# Designing a minibinder against peptidase S51

The target is a bacterial peptidase of the S51 family, and the binder is a helical miniprotein of 93 residues.

Target sequence: MKLILCSEGFHTQNTVQACVDLVGKLQSKITFAVINEAFAAETGDKRWVLSNLNDVAKNFPAEIDIVNLLALPLSEVEERIMKKDAIFVVGGHTDYLMSVFVKTGFNKLLPKLLKSKVYVGSSAGSMVMGKRLSSEAYKTMYKEVVGYGTTKYLEFVDFSIMPHIDSKDFPGRKDRLMEASKKHSGKVYGLRDDSAVIVENNKVEVIGSKPYEFN

Starting binder: MSPEEREYIRDFKRFAKKHAPASPEEVLELIDDLVPDGDLNKARRKIRKMSKEERRSLYNMLKLAQKKGFTKGMVGDIPRSLIRILEKIKAEE

Here is the predicted structure of the unmutated complex.
């Protein structure tokens, strides 16, 4: 299992290099399948989505497919992803993203894909791979992350990720994460936007600026 | 000095002299066989089998190509990837 759990996708070259290293192909030949669900459930300006997708296109000139989970039968989702080297899951509303994974059965397909594909998560795409914090905790740190009946994430890793820990839109997120972590089972990473957690099988490594770590 | 080391030094001097890069295409032609099918794992294994002197010589040639601008853009993807592999191997020493 090879994961790159980012705060801000391919914003910096260290995450680009991690992807090249984990895929083991020339950067110019790495192909992607983009999962574009999570941001659809959020209000507000989406220039950050365009910026994150442009970072993929800018750094990886080979084929980029967009695989919409609600528009396609799961067998076609599998077929198109299996033809690619890596999966990029765009950020947005995390509880919504998880609800789409369950509704479409992508949560049940994903273990098979992870046998051969590198998973790159950005923001919500990283959060969904670990443990969910409580809804009460999220409401102190987000406007739009709780809902859709979601109570649990995928738990492919036994830790939790809070992206954008230094967000000026949510002053004090670090302190609120620290408080939430006291009542939470498992390690918690507060990621800076140039940080990522790299998982290669059972080995966990942090790259970029040092995250806040609780528990 | 072993016979293998003398052969390496001679081959590197000839390589650097004959193939000092005049163009990005020449750099790619000289090193393309090191990365068959774009496979960096295979390239890393080949480079690990080189002696320290061979790796240093390859690194110096690639850094010269970099200084001449022959590693820019996607044309330079191979030399940039090989430089990174060589640097990682050196860091493990």
């Amino acid at each position: 299992m090879k994961l790159i759990l980012c705060s801000e996708g391919f914003h910096t070259q260290n995450t680009v290099q991690a992807c090249v290293d984990l895929v083991g192909k020339l950067q110019s030949k790495i192909t992607f399948a983009v999962i574009n669900e999570a941001f659809a459930a959020e209000t507000g300006d989406k220039r950050w989505v365009l910026s994150n997708l442009n970072d993929v296109a800018k750094n990886f000139p080979a084929e980029i497919d967009i695989v919409n989970l609600l528009a396609l039968p799961l067998s076609e989702v599998e077929e198109r992803i299996m033809k690619k080297d890596a999966i990029f899951v765009v950020g947005g509303h995390t509880d919504y993203l998880m609800s789409v994974f369950v509704k479409t059965g992508f949560n049940k397909l994903l273990p098979k894909l992870l046998k051969s594909k590198v998973y790159v998560g950005s923001s919500a795409g990283s959060m969904v791979m670990g443990k969910r914090l409580s809804s009460e905790a999220y409401k102190t740190m987000y406007k739009e992350v709780v809902g859709y009946g979601t109570t649990k994430y995928l738990e492919f890793v036994d830790f939790s990720i809070m992206p954008h820990i230094d967000s000026k839109d949510f002053p004090g997120r670090k302190d609120r994460l620290m408080e939430a972590s006291k009542k939470h089972s498992g390690k918690v990473y507060g990621l800076r936007d140039d940080s990522a957690v790299i998982v290669e099988n059972n080995k966990v490594e942090v790259i970029g600026s040092k995250p806040y770590e609780f528990n | 000095m072993s016979p293998e080391e003398r052969e390496y030094i001679r081959d590197f001097k000839r390589f650097a002299k004959k193939h000092a890069p005049a163009s990005p295409e020449e750099v790619l032609e000289l090193i393309d066989d090191l990365v068959p099918d774009g496979d960096l794992n295979k390239a890393r294994r080949k480079i690990r089998k080189m002696s320290k002197e061979e790796r240093r010589s390859l690194y110096n040639m690639l850094k010269l190509a970099q200084k001449k601008g022959f590693t820019k853009g996607m044309v330079g993807d191979i030399p940039r990837s090989l430089i990174r592999i060589l640097e990682k191997i050196k860091a493990e020493e």

The site centres on a target loop, Gly24, Lys25 and Leu26. Helical residues flank it, with Gln17, Val20 and Asp21 on one side and Gln27, Ser28 and Lys29 on the other. All structures and binding effects here are model predictions, not experimental findings.

Each trial makes one or more swaps in the parent, the best design so far, and is compared with it. Swapped residues always belong to the binder.

## Trial 1: positions 38, 77 and 88

Aspartate goes in place of Gly38, and asparagine in place of both Asp77 and Lys88. Gly38, in a loop, shares a backbone hydrogen bond with target Leu26. In helix 5, Asp77 hydrogen-bonds to Ser28 and the Gln27–Ser28 backbone, while Lys88 forms a salt bridge with Asp21.

Predicted affinity falls, and the parent stays. The model cannot place this variant reliably. Losing either charge could matter, as could restricting the loop.

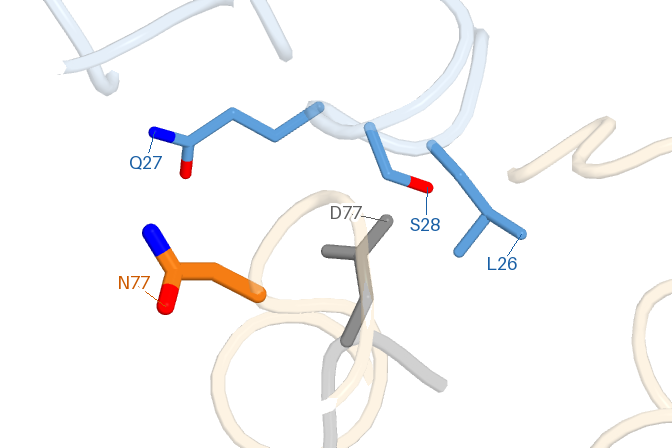
Asparagine in place of Asp77, laid onto the parent's pose near Leu26, Gln27 and Ser28, with the old side chain gray, the new one orange and target residues blue. The close-ups each come from a single predicted structure, whose polar contacts are dashed; the discussion ignores those that don't recur across predictions.

## Trial 2: position 83

Leucine goes in place of Ile83, a helix 5 residue with no lasting target contact.

Predicted affinity rises, making this the new parent. Leu83 also stays clear of the target, so contacts do not explain the gain. Leucine suits helices better than β-branched isoleucine and may steady this one.

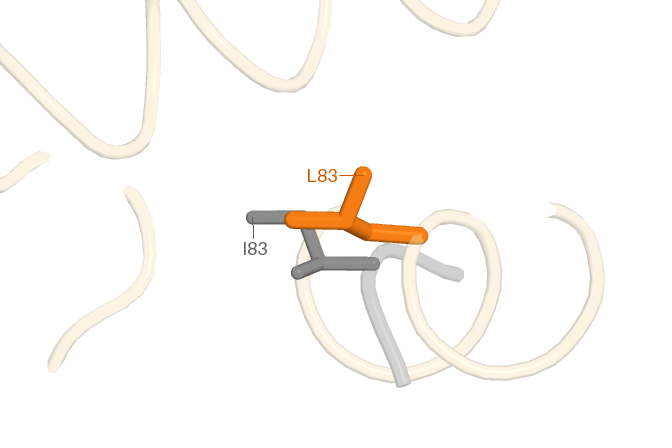
Leucine in place of Ile83, with no target residue near enough to draw.

## Trial 3: position 84

Valine goes in place of Arg84, which extends from helix 5 to lie against target Gln17 and form a salt bridge with Asp21.

Predicted affinity falls sharply, and the swap is dropped. No dependable pose emerges. Short and uncharged, valine probably can neither reach Gln17 nor pair with Asp21.

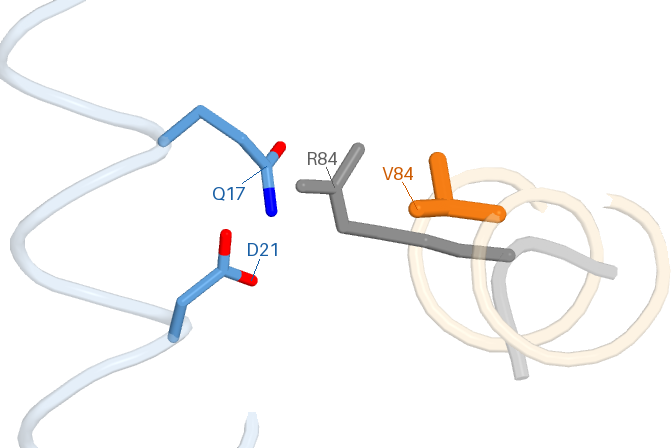
Valine in place of Arg84, with target Gln17 and Asp21.

## Trial 4: position 84

Threonine goes in place of Arg84, the partner of target Gln17 and Asp21.

The decrease in predicted affinity is large, so arginine stays. The binder's placement is again uncertain. Threonine is valine-sized but polar, which suggests that a hydroxyl cannot substitute for arginine's reach and charge.

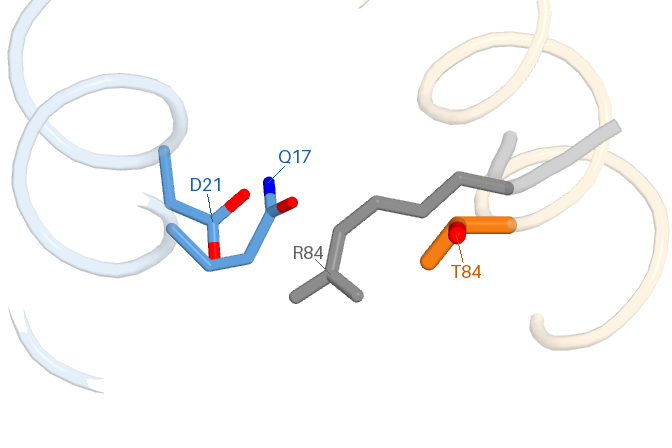
Threonine in place of Arg84, laid onto the parent's pose beside Gln17 and Asp21.

## Trial 5: positions 74, 77 and 78

Helix 5 takes threonine in place of Met74, glycine in place of Asp77 and valine in place of Ile78. In this parent, Met74 rests against target Gln27, Ser28 and Pro61, Asp77 hydrogen-bonds to Gln27 and Ser28, and Ile78 touches Leu26.

Predicted affinity falls steeply, and all three are discarded. The model finds no convincing arrangement. Every swap shortens a contacting side chain, and glycine may also loosen the helix.

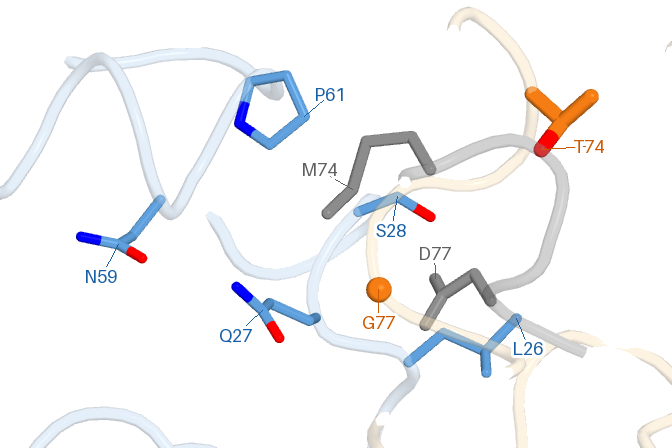
Glycine in place of Asp77 and threonine in place of Met74, with target Leu26, Gln27, Ser28 and Pro61.

## Trial 6: positions 38, 84 and 88

This trial puts aspartate in place of Gly38, threonine in place of Arg84 and asparagine in place of Lys88. Gly38 bonds to the target's Leu26 backbone, and both basic residues pair with Asp21.

Predicted affinity decreases greatly, leaving the parent unchanged. No trustworthy pose remains. Asp21 loses its positive partners, and trial 4 suggests that Thr84 alone could account for the fall.

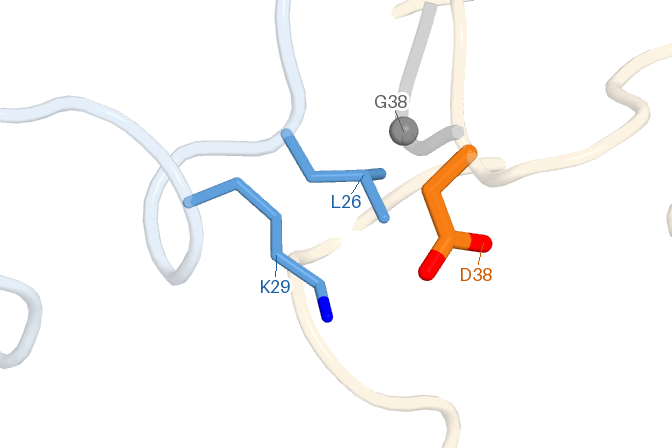
Aspartate in place of Gly38, with target Leu26 and Lys29.

## Trial 7: positions 38, 41 and 77

Glutamine goes in place of Gly38, isoleucine in place of Asn41 and asparagine in place of Asp77. Gly38 bonds to target Leu26, Asn41 in helix 3 grazes Gly24, and Asp77 bonds to Gln27 and Ser28.

A large fall in predicted affinity rules out the set, and its pose is unresolved. Asparagine keeps aspartate's shape but accepts hydrogen bonds less strongly, a possible cause that cannot be separated from the other swaps.

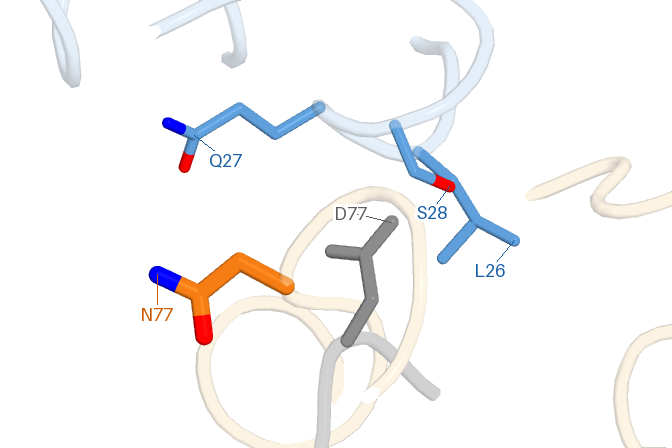
Asparagine in place of Asp77, laid onto the parent's pose near Leu26, Gln27 and Ser28.

## Trial 8: positions 38, 77 and 78

The swaps are serine in place of Gly38, arginine in place of Asp77 and valine in place of Ile78. All three original residues meet target Leu26, and Asp77 also bonds to Gln27 and Ser28.

Predicted affinity falls a long way, and the parent is retained. The variant has no reliable placement. Arginine's side chain donates hydrogen bonds, so it probably cannot satisfy the target's backbone NH groups as a carboxylate can.

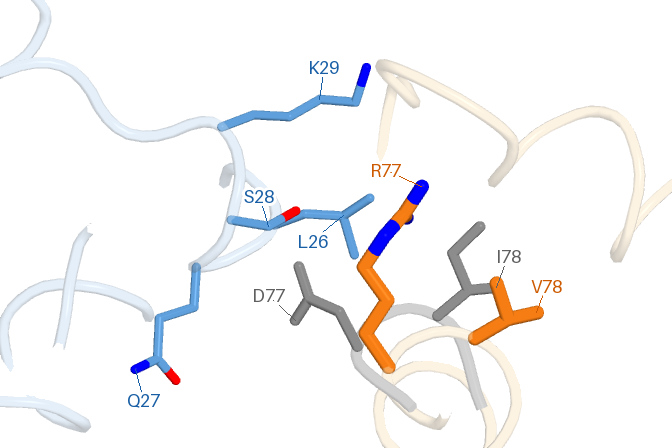
Arginine in place of Asp77 and valine in place of Ile78, laid onto the parent's pose beside Leu26 through Lys29.

## Trial 9: positions 74, 80 and 84

Helix 5 receives serine in place of Met74, histidine in place of Arg80 and lysine in place of Arg84. Met74 touches target Gln27, Ser28 and Pro61, Arg80 brushes Gln27, and Arg84 meets Gln17 and Asp21.

Predicted affinity decreases markedly, and none is kept. The model cannot settle on a pose. Lysine preserves the charge but lacks arginine's flat, hydrogen-bonding head, although the other swaps may matter as much.

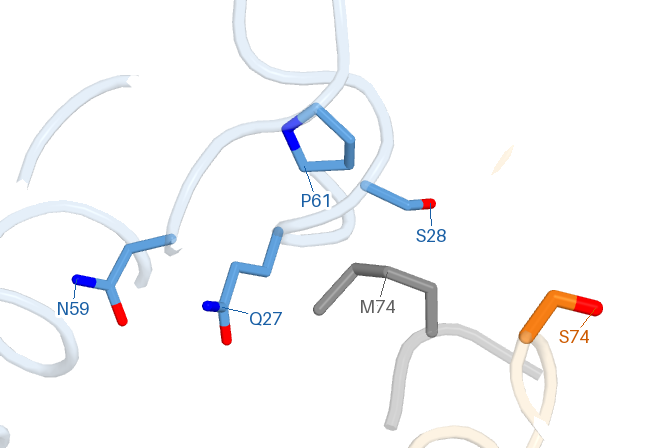
Serine in place of Met74, laid onto the parent's pose near Gln27, Ser28 and Pro61.

## Trial 10: positions 37, 40 and 84

Proline goes in place of Asp37, glycine in place of Leu40 and lysine in place of Arg84. Asp37 in helix 2 skims target Lys29, and Arg84 pairs with Asp21. Leu40 in helix 3 covers Gly24 through Leu26 and shares a backbone hydrogen bond with Gly24.

The parent stays, because predicted affinity falls heavily. With no credible pose to inspect, one plausible cause is that glycine leaves the target loop uncovered.

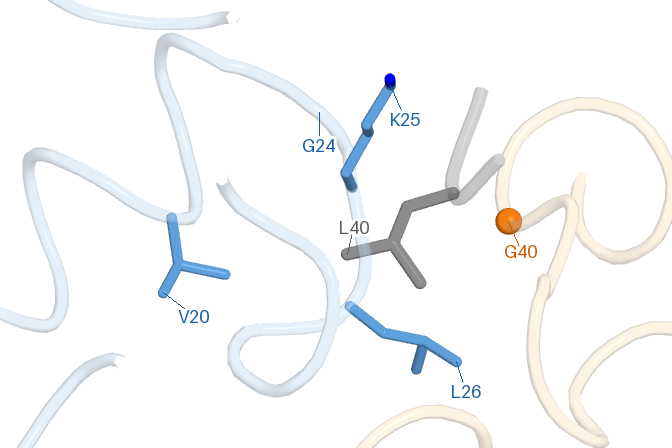
Glycine in place of Leu40, laid onto the parent's pose near Val20, Gly24, Lys25 and Leu26.

## Trial 11: positions 38, 40 and 81

Here glutamate goes in place of Gly38, arginine in place of Leu40 and alanine in place of Ser81. Gly38 and Leu40 bond to the target loop's backbone, while Ser81 in helix 5 only grazes Leu26.

Predicted affinity decreases sharply, and the set is dropped. Its placement is uncertain. Bringing charges up to greasy Leu26, with arginine also near Lys25, may be costly.

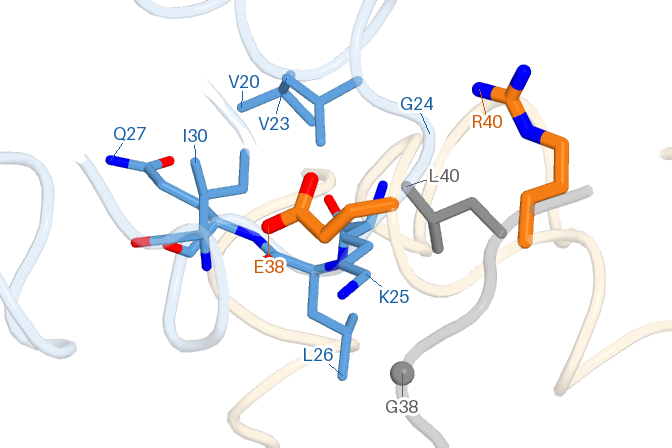
Arginine in place of Leu40 and glutamate in place of Gly38, laid onto the parent's pose around Gly24, Lys25 and Leu26.

## Trial 12: positions 36, 70 and 73

Glutamate goes in place of Pro36 in helix 2, with tyrosine in place of Phe70 and phenylalanine in place of Gly73 in a loop. None of the original residues touches the target consistently.

Predicted affinity rises substantially, and all three enter the parent. Glu36 just reaches target Lys29, while both aromatics stay off the interface. Binder Leu34 takes over from Val35 against Leu26, Val35 gains a backbone hydrogen bond to Lys29, and Met74 shifts from Gln27 and Ser28 to Lys29. The swaps may help by reseating the binder, but none can be credited individually.

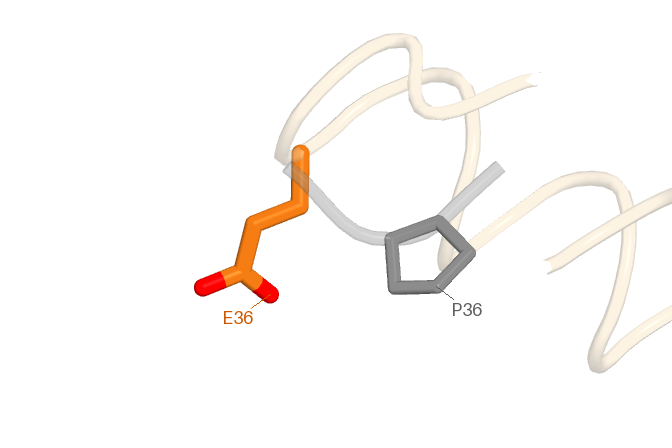
Glutamate in place of Pro36, with the old binder laid onto the new pose and no target residue near enough to draw.

## Trial 13: position 81

Threonine goes in place of Ser81, which lightly brushes target Leu26.

Predicted affinity decreases, so serine remains. Thr81 does press against Leu26, but binder Leu34 loses its contact there. The extra methyl group may disturb an already close fit.

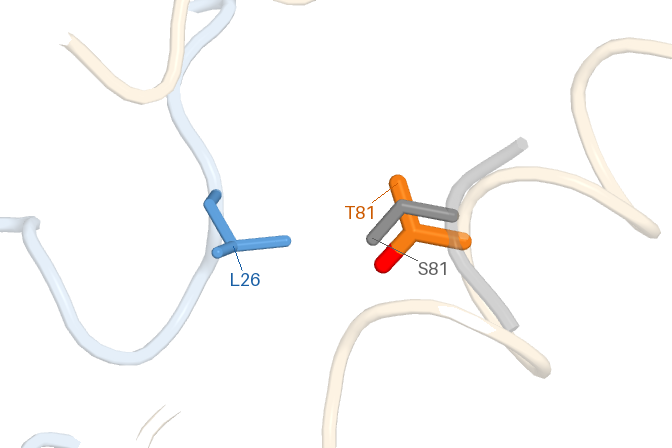
Threonine in place of Ser81, beside target Leu26.

## Trial 14: positions 71, 74 and 79

The swaps are lysine in place of Thr71, glutamate in place of Met74 and isoleucine in place of Pro79. Met74 leans on target Lys29, whereas Thr71 in the loop and Pro79 in helix 5 have no regular target contact.

Predicted affinity increases, and the set is carried forward. Glu74 forms a salt bridge with Lys29, though binder Arg80 loses a hydrogen bond to Gln27. Lys71 and Ile79 stay off the target. The charge pair is a plausible contributor, but removing a helical proline could also help.

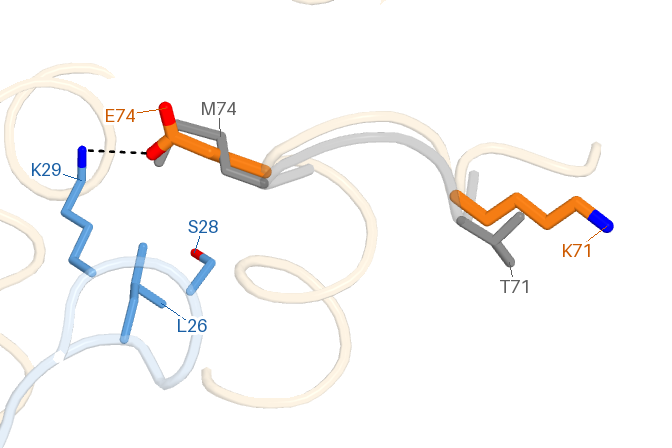
Glutamate in place of Met74 and lysine in place of Thr71, with target Leu26, Ser28 and Lys29.

## Trial 15: positions 38, 81 and 84

Arginine goes in place of Gly38, glycine in place of Ser81 and lysine in place of Arg84. Gly38 bonds to target Leu26, Ser81 skims it, and Arg84 pairs with Asp21.

Predicted affinity falls steeply, and the parent holds. The model offers no dependable pose. Every replacement of Gly38 has fared poorly, hinting that the loop needs glycine's flexibility or small size, though other swaps always came along.

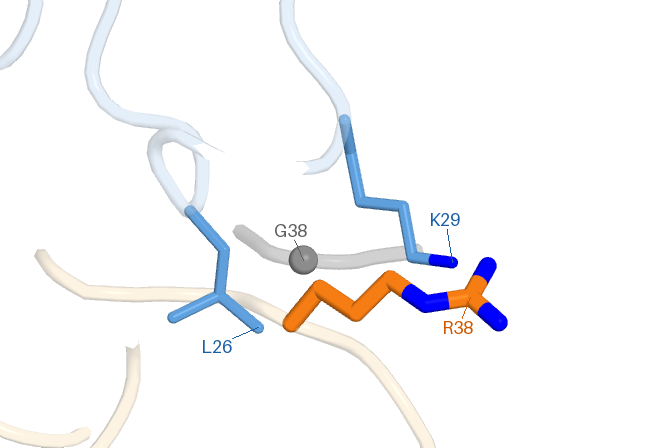
Arginine in place of Gly38, with target Leu26 and Lys29.

## Trial 16: position 81

Leucine goes in place of Ser81, at the edge of target Leu26.

Predicted affinity falls, and the swap is set aside. Leu81 reaches Val20 and Leu26, and binder Arg80 gains hydrogen bonds to Gln17 and Gln27, but the Glu74–Lys29 salt bridge disappears. As with threonine, added bulk seems to gain local contact at the expense of the fit elsewhere.

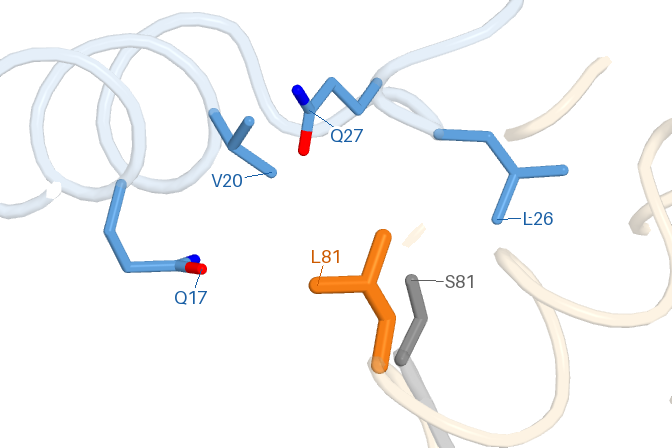
Leucine in place of Ser81, with target Gln17, Val20, Leu26 and Gln27.

## Trial 17: positions 40, 77 and 81

Tyrosine goes in place of Leu40, glutamate in place of Asp77 and asparagine in place of Ser81. Leu40 covers the target loop, Asp77 bonds to Gln27 and Ser28, and Ser81 grazes Leu26.

Predicted affinity decreases greatly, and the parent stands. Tyr40 keeps the loop contacts and adds Val20, while Asn81 hydrogen-bonds to Gln17. Glu77 keeps the backbone bonds but loses the one to Ser28's side chain. Binder Leu34 leaves Leu26, and Val35 and Glu74 lose their bonds to Lys29. Together, the larger side chains probably shift the binder out of position.

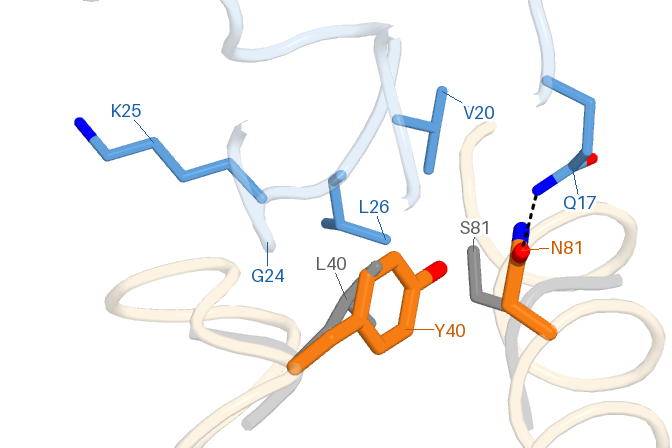
Tyrosine in place of Leu40 and asparagine in place of Ser81, with target Gln17, Val20 and Gly24 through Leu26.

## Trial 18: position 18

Glutamate goes in place of Lys18, a helix 1 residue with no sustained target contact.

Predicted affinity is essentially unchanged, and the parent is kept. Glu18 also stays off the target, which probably explains why reversing the charge matters so little.

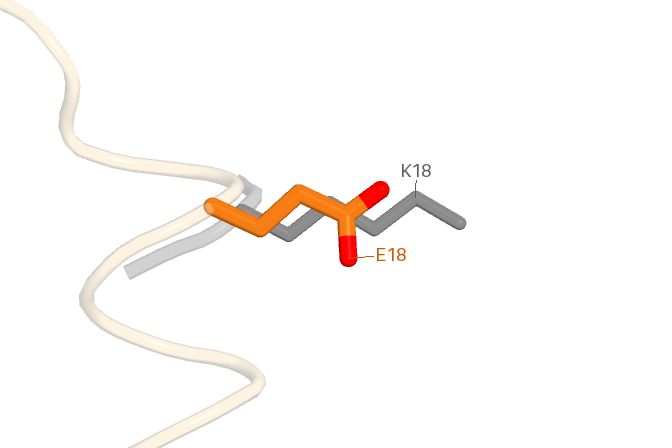
Glutamate in place of Lys18, with no target residue near enough to draw.

## What this target wants from a binder

The best design comes from trial 14 and also carries the swaps of trials 2 and 12. Its predicted affinity is far above that of the start, and its interface is modelled with confidence.

Final binder: MSPEEREYIRDFKRFAKKHAPASPEEVLELIDDLVEDGDLNKARRKIRKMSKEERRSLYNMLKLAQKKGYKKFEVGDIIRSLLRILEKIKAEE

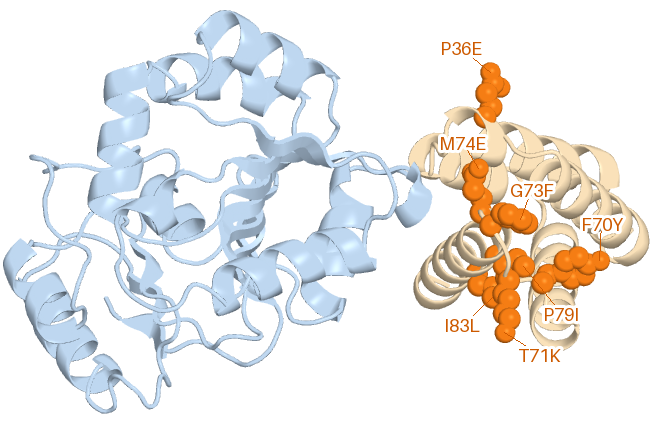
The final complex, with the target pale blue, the binder pale orange and side chains that differ from the start as orange spheres.

The predictions favor a binder that surrounds target Leu26 with aliphatic side chains, here Leu34, Leu40 and Ile78. Backbone hydrogen bonds fix the alignment, from binder Gly38 to Leu26, Leu40 to Gly24 and Val35 to Lys29.

On either side, they favor complementary polar groups. Binder Arg84 and Lys88 supply long, positive side chains for Asp21, Asp77 offers a short carboxylate to Gln27 and Ser28, and Glu74 pairs with Lys29. The case for Arg84 is the most direct, since the others were changed only in combination.

The predictions argue against short, neutral residues at binder position 84, added bulk at 81 and, less certainly, replacing Gly38, Leu40 or Asp77. Positions off the interface are worth exploring, but a new contact that costs an existing one around Leu26 or Lys29 is best treated with caution.